Scientist: The target is NADH-quinone oxidoreductase subunit F from Bacillota, possibly just one domain of it: MIAIEVCVGSSCFLRGAEAVIRILQELVERHGVKAEVTLRGSFCMESCTQGVTIRIGPHLHRGVFPEQVPALFAREVLSELAGGGGEGGR

The starting nanobody, numbered sequentially along the chain, is: EVQLAESGGGLVEPGGSLRLSCAASGRISIILSRGWGRQAPGKQRELVATIFSDGTIPYVDSVKGRFTISRDNAKNTVYLQMNSLKPEDTAVYYCNALTSDEDGEIRLSWGQGTQVTVSS

The two are predicted to dock like this:
């Protein structure tokens, strides 16, 4: 189970948090990983001066823009799930 | 699971006004925000306005001063008053809700959309 935390404060929404959440939900659905990923909201992440702050597992990512989310998801979520014993594989 | 239903779309001349409504029903968890987005032909969906549980209301710059979001908690309904409409406001308008369960898991939900057309 990988937890993805997204800053959901009003300032983060102005910086694109709604779009980040929407894209994450679409990616989870498209890749069929609902059982492996949970989305959480947080108001008390480290300061959000640019972009959106998200945490994927133990790693904090600051300044994330919506267009960066697919690549970040592939690198931090899909690669981890595949490397950790894989989806239905070894 | 929250269910969202939009109404109030239609055809209007430039400079006109419309009021959109979005009723929420079903199992309503903790509501973090209610809002509106829109998608014009050939474009990606964009945020229009959001009202947060703390009363904060961000708007996208292109609608500031023309659109007003409001809510009626007794009816579980959010409204978007759209004034001084321009042809570039033509889009399908979707309402949304961001909710949280007691464990902190979030869900962003969208309605089916209502068409707004601004045309001379």
């Amino acid at each position: 189970m990988i937890a993805i935390e997204v800053c959901v404060g009003s300032s983060c929404f102005l910086r694109g948090a709604e779009a980040v959440i929407r894209i994450l939900q679409e990616l989870v659905e498209r890749h069929g990983v609902k059982a492996e990923v949970t989305l959480r909201g947080s108001f008390c992440m480290e300061s959000c001066t640019q972009g959106v702050t998200i945490r994927i597992g133990p790693h904090l990512h600051r300044g994330v823009f919506p267009e960066q989310v697919p690549a970040l998801f592939a690198r931090e979520v899909l690669s981890e799930l595949a490397g950790g014993g894989g989806e239905g594989g070894r | 699971e929250v269910q969202l239903a939009e109404s109030g779309g239609g055809l209007v001349e430039p400079g006109g006004s419309l009021r959109l409504s979005c009723a929420a029903s079903g199992r309503i968890s903790i509501i973090l925000s209610r809002g509106w987005g829109r998608q014009a032909p050939g474009k990606q969906r964009e945020l229009v306005a959001t009202i947060f549980s703390d009363g904060t209301i961000p708007y996208v710059d292109s609608v500031k001063g023309r659109f007003t979001i409001s809510r009626d908690n007794a009816k579980n309904t959010v409204y978007l008053q759209m004034n001084s409409l321009k042809p570039e406001d033509t889009a399908v308008y979707y309402c949304n809700a961001l909710t949280s369960d007691e464990d902190g898991e979030i869900r962003l939900s969208w309605g089916q959309g209502t068409q707004v057309t601004v045309s001379s």

Colleague: All structures and binding changes here are computed predictions, not laboratory measurements.

Scientist: In the binder's CDR3, Asp103 makes a backbone hydrogen bond to target Arg40. Ile106 rests against target Ile21, Leu39, Arg40 and Gly41, pairing backbones with Leu39. Would you expect D103N/I106S to improve, impair or maintain binding?

Colleague: It likely impairs binding severely, and no reliable complex emerges. Serine probably cannot fill isoleucine's hydrophobic site, though the lost charge at 103 may also matter.

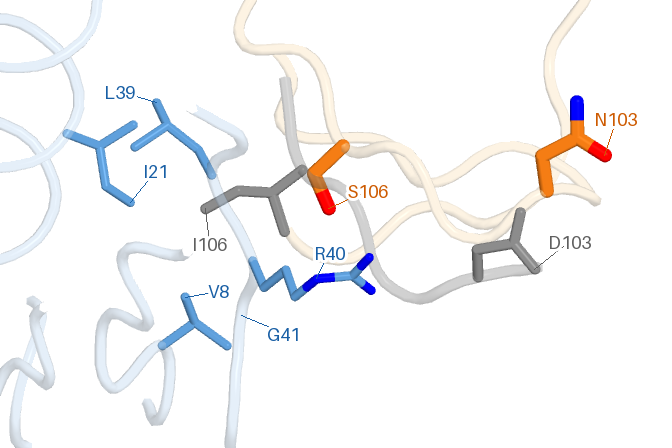
D103N/I106S overlaid on the baseline pose near target Ile21, Leu39 and Arg40, with old side chains gray, new ones orange and target residues blue. Here and below, any dashes link polar atoms that lie close in one sampled model; only those that persist from model to model count as bonds in the text.

Scientist: Binder Ser33 in CDR1 grazes target Phe13. In CDR3, Leu98 contacts target Val8, and Gly104 skims target residues 39 to 41. In the model, does S33R/L98T/G104W tighten or loosen the complex?

Colleague: It loosens the modelled complex drastically, leaving no dependable pose. Crowding by arginine or tryptophan, or lost hydrophobic contact at 98, could each be responsible.

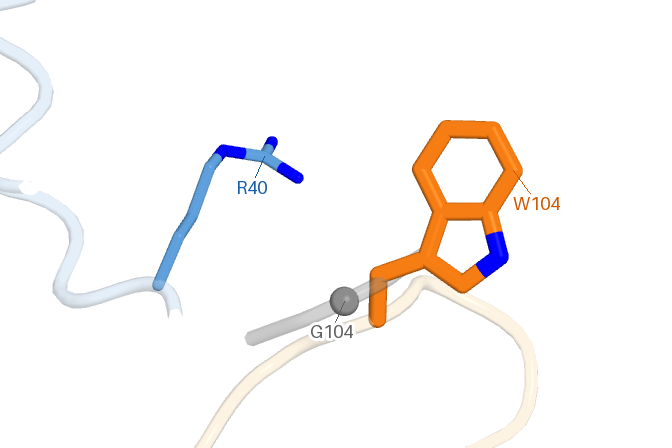
G104W overlaid on the baseline pose beside target Arg40.

Scientist: Binder Thr56 in CDR2 touches target Ser10. Leu108 in CDR3 lies against the target helix at Glu18, Ile21 and Arg22, with a backbone hydrogen bond to Gln25. What happens to affinity with T56I/L108D?

Colleague: Predicted affinity falls steeply, and the binder's placement becomes uncertain. I suspect the aspartate, which puts negative charge near target Glu18 and nonpolar Ile21, but the substitutions aren't separated.

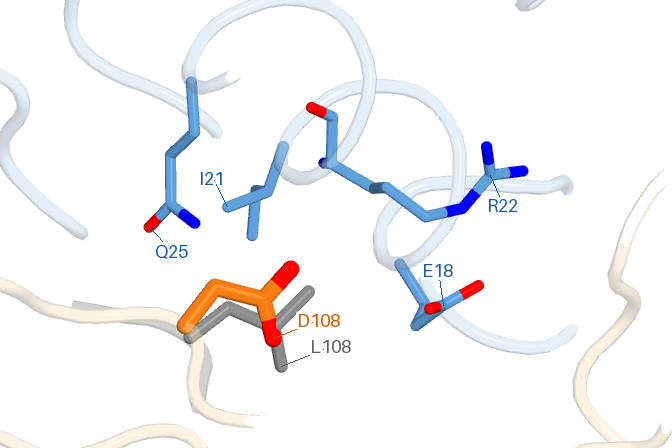
L108D overlaid on the baseline pose near target Glu18, Ile21, Arg22 and Gln25.

Scientist: Binder Tyr59 in CDR2 only brushes target Leu14. Is Y59R predicted to bind more strongly?

Colleague: No, it appears comparable. Arginine stays just as peripheral, which may explain the tolerance, although binder Thr56 loses contact with target Ser10. The starting design remains the baseline.

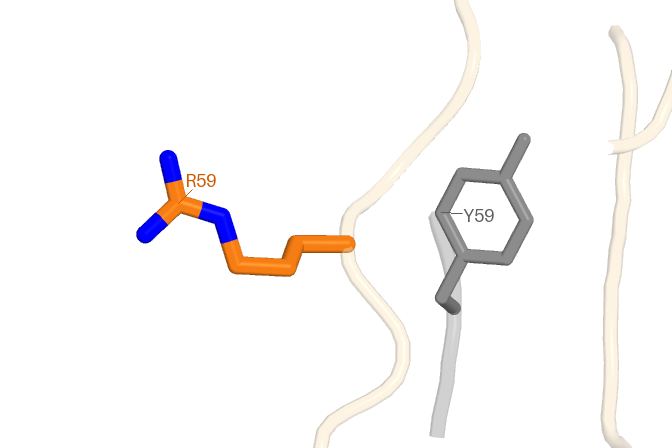
Y59R with the old binder overlaid on the new pose, and no target residue near enough to draw.

Scientist: Binder Phe52 in CDR2 covers target Gly9, Ser10 and Phe13. What's your estimate for F52T?

Colleague: It likely maintains binding and isn't adopted. Threonine keeps Ser10 and Phe13 but loses Gly9. Meanwhile binder Ser33 settles against target Phe13, and binder Asn96 hydrogen-bonds to target Glu18, perhaps compensating for the missing ring.

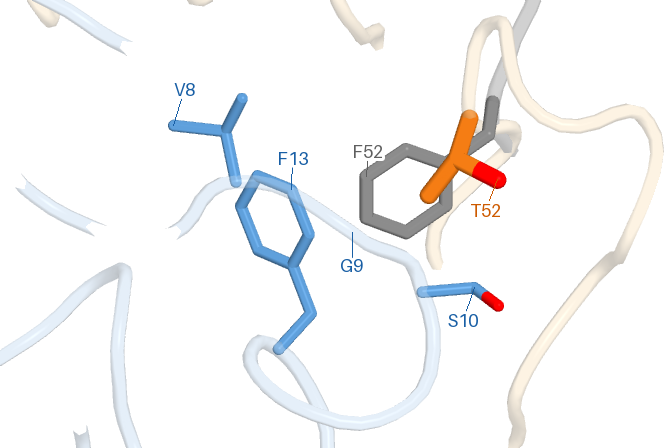
F52T beside target Gly9, Ser10 and Phe13.

Scientist: Back to binder Ile106, nestled between target Ile21 and the strand at Leu39 to Gly41. Does I106E alone tighten or loosen the modelled complex?

Colleague: It loosens it so much that no trustworthy pose is predicted. Target Arg40 might seem a partner for glutamate, but the site probably needs a nonpolar side chain, and burying a charge is costly.

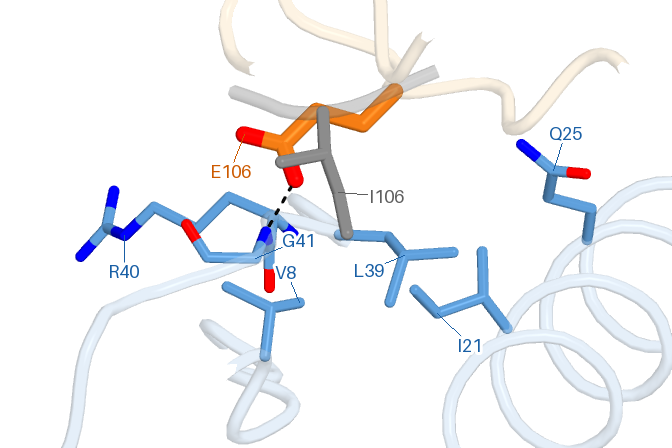
I106E among target Ile21, Leu39, Arg40 and Gly41.

Scientist: What happens to affinity with T56S, where the binder's threonine leans on target Ser10?

Colleague: Predicted affinity holds steady, so the baseline stands. Serine hydrogen-bonds to Ser10, apparently an even trade for threonine's packing.

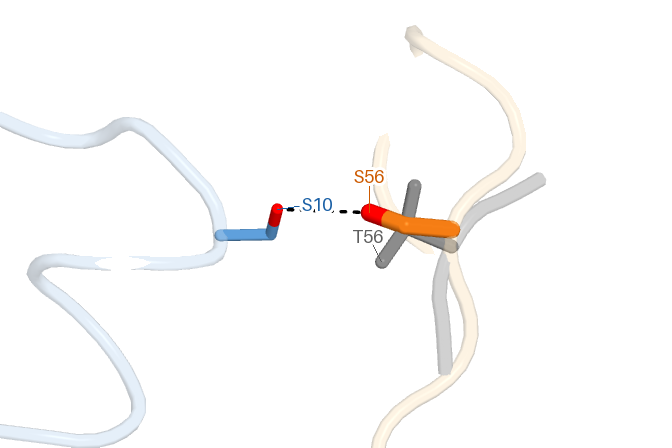
T56S next to target Ser10.

Scientist: In CDR2, binder Thr50 touches target Phe13, and Phe52 covers Gly9, Ser10 and Phe13. In CDR3, Arg107 hardly reaches target Gln25. Is T50M/F52M/R107H predicted to bind more strongly?

Colleague: No, it appears to bind more weakly. Both methionines touch Phe13 and histidine hydrogen-bonds to Gln25, but position 52 loses Gly9 and binder Thr56 loses target Ser10. Earlier candidates tolerate each of those losses, so the contacts don't readily explain the drop.

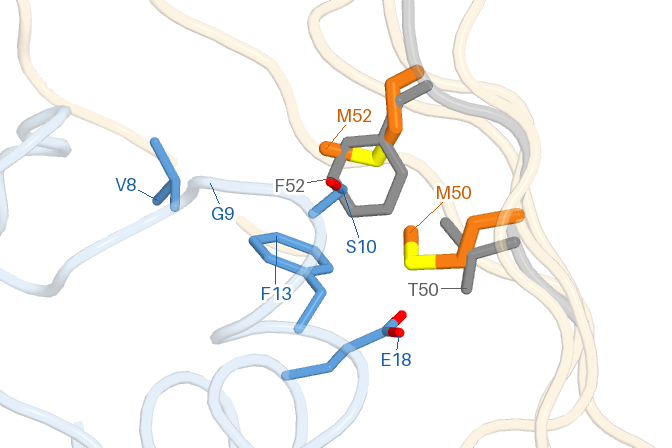
T50M and F52M around target Gly9, Ser10 and Phe13.

Scientist: Binder Ile30 in CDR1 has no consistent target contact, and Glu105 in CDR3 just grazes target Thr38 and Leu39. Should I30S/E105V improve, impair or maintain binding?

Colleague: It likely improves binding and becomes the baseline. Val105 packs against Thr38, binder Asn96 hydrogen-bonds to target Glu18, and Ser30 stays off the interface. Valine's branched side chain plausibly suits lying along a strand, though neither substitution is tested alone.

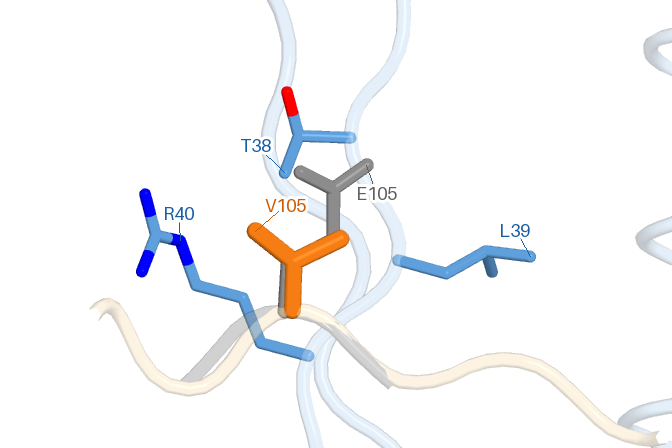
E105V beside target Thr38, Leu39 and Arg40.

Scientist: In this baseline, binder Pro58 in CDR2 meets target Ser10 and Leu14. In the model, does P58I tighten or loosen the complex?

Colleague: It tightens the modelled complex and is carried forward. Isoleucine contacts Phe13 and Leu14, probably covering that hydrophobic helix surface better. Binder Leu98 also reaches target Ile21. The gain comes despite binder Arg45 approaching the like charge of target Arg22.

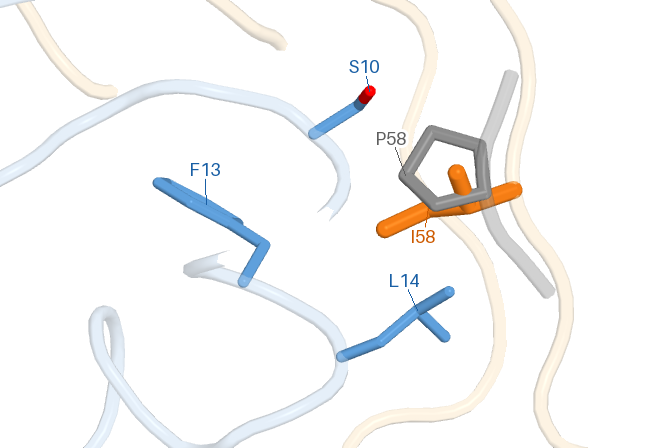
P58I beside target Ser10, Phe13 and Leu14.

Scientist: Binder Leu32 in CDR1 makes only slight contact with target Val8. What does L32M do to affinity?

Colleague: Predicted affinity holds steady, and the baseline keeps leucine. Methionine reaches target Val8 and Phe43, but binder Leu98 loses target Ile21, so the changes may cancel.

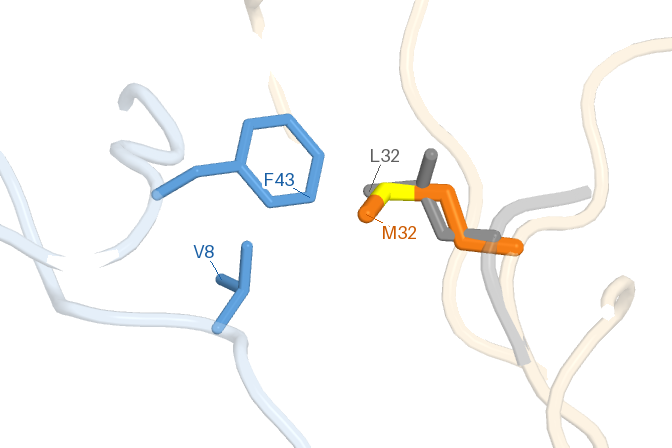
L32M near target Val8 and Phe43.

Scientist: Binder Ile58 now covers target Phe13 and Leu14, while Ile106 still holds target Ile21 and residues 39 to 41. Is I58H/I106D predicted to bind more strongly?

Colleague: No, it appears to bind far more weakly, with no credible pose. Aspartate probably repeats glutamate's problem at 106, which leaves histidine's own effect unknown.

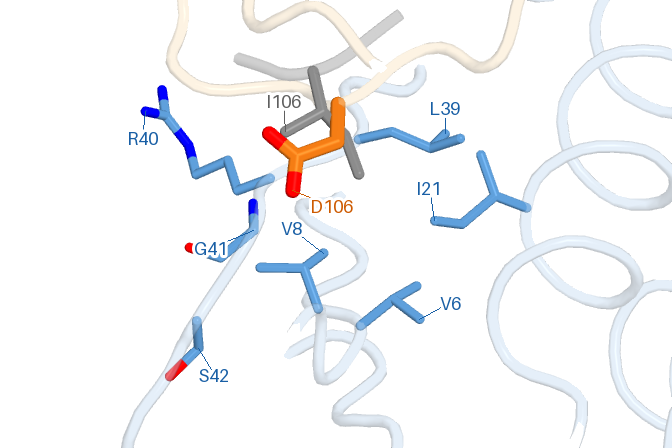
I106D overlaid on the baseline pose near target Val8, Ile21, Leu39 and Arg40.

Scientist: Binder Leu98 contacts target Val8, Phe13 and Ile21. Asp103 has its backbone bond to target Arg40, and Arg107 brushes target Gln25. How would you expect L98Y/D103S/R107A to affect binding?

Colleague: It likely impairs binding greatly, and no convincing arrangement emerges. Tyrosine may be too bulky for leucine's space, but the other substitutions could contribute.

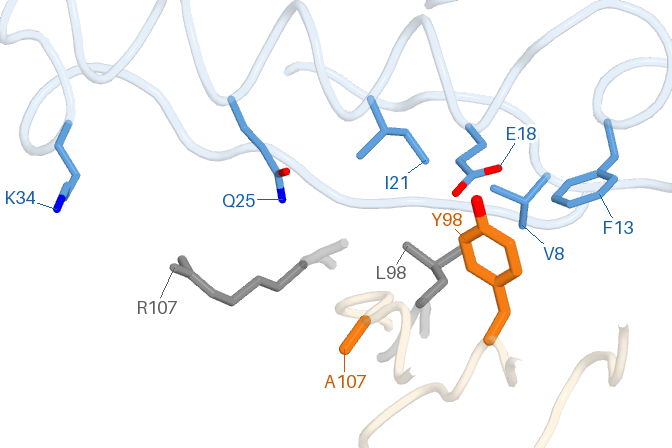
L98Y and R107A with target Val8, Phe13, Ile21 and Gln25.

Scientist: Binder Leu108 still spans target Glu18, Ile21 and Arg22, with its backbone bond to Gln25. Does L108T tighten or loosen the modelled complex?

Colleague: It loosens the predicted complex sharply. Threonine keeps Ile21 and the Gln25 bond but loses Glu18 and Arg22. Elsewhere, binder Leu47, Phe52 and Asn96 lose target Phe13, Gly9 and Glu18 respectively, although binder Trp110 gains a hydrogen bond to Glu18. Leucine's longer nonpolar side chain seems to seat the whole binder against the helix.

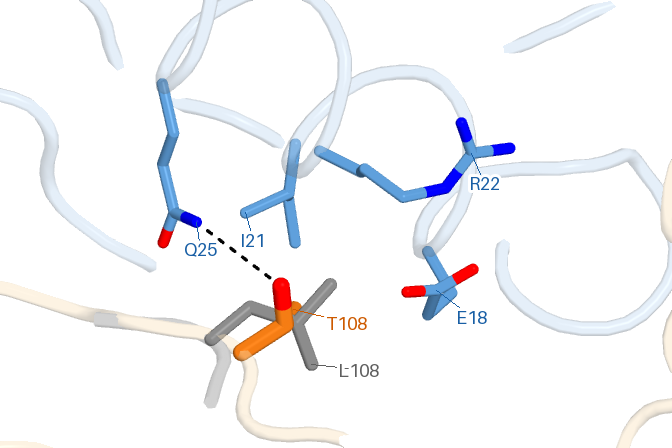
L108T facing target Glu18, Ile21, Arg22 and Gln25.

Scientist: What happens to affinity with L98E alone, replacing the binder leucine among target Val8, Phe13 and Ile21?

Colleague: Predicted affinity plunges, and the pose becomes unreliable. Those nonpolar neighbours presumably offer nothing to offset stripping water from a carboxylate.

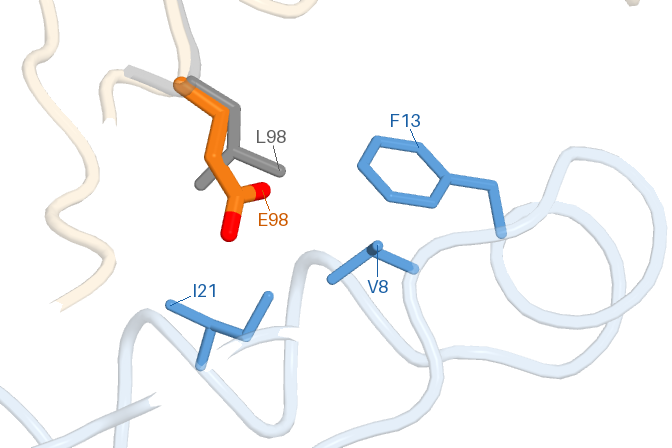
L98E overlaid on the baseline pose among target Val8, Phe13 and Ile21.

Scientist: Binder Ser33 skims target Phe13, Ser53 in CDR2 has no lasting contact, and Gly104 now pairs backbones with target Gly41. Is S33N/S53I/G104N predicted to bind more strongly?

Colleague: Yes, it appears to bind more strongly and becomes the baseline. Asn33 packs against Phe13, while binder Thr50 loses that contact. Asn104 preserves the backbone bond, and Ile53 stays off the interface. A better fit around Phe13 is plausible, but no single substitution can take the credit.

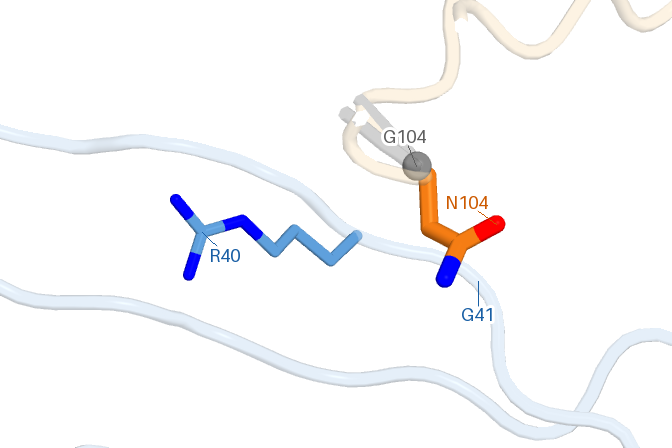
G104N beside target Arg40 and Gly41.

Scientist: Which design is best overall?

Colleague: That last candidate, carrying I30S/S33N/S53I/P58I/G104N/E105V. It has a confidently modelled interface and is predicted to bind far better than the start: EVQLAESGGGLVEPGGSLRLSCAASGRISSILNRGWGRQAPGKQRELVATIFIDGTIIYVDSVKGRFTISRDNAKNTVYLQMNSLKPEDTAVYYCNALTSDEDNVIRLSWGQGTQVTVSS

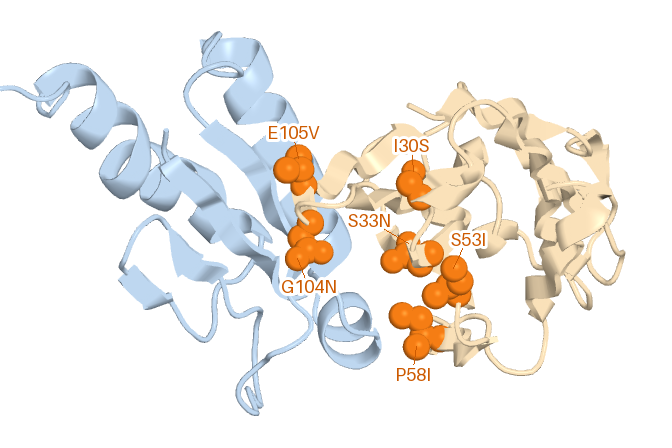
The whole final complex, with the target pale blue, the binder pale orange and side chains that differ from the start as orange spheres.

Scientist: So what does this target want from a binder?

Colleague: The predictions favor a hydrophobic core supplied by CDR3. Binder Leu98 fits among target Val8, Phe13 and Ile21, Ile106 bridges Ile21 and the strand, and Leu108 lies along the helix. Backbone hydrogen bonds from binder residues 103, 104, 106 and 108 reach target Arg40, Gly41, Leu39 and Gln25 respectively. At the margins, binder Asn96 bonds to target Glu18, and Trp110 rests on target Arg22.

They also favor covering target Phe13 and Leu14. Isoleucine at binder position 58 touches both and is the only gain isolated to one substitution, while binder Asn33, Leu47 and Phe52 also surround Phe13. Valine at 105 and asparagine at 33 and 104 look suitable, though each arrives with other changes. Binder positions 32, 52, 56 and 59 each tolerate a replacement without predicted benefit.

The predictions argue most clearly against acidic side chains at binder positions 98 and 106, and against a short polar one at 108. Every candidate that alters one of those aliphatic residues is modelled as far worse, and added contacts elsewhere don't guarantee a gain.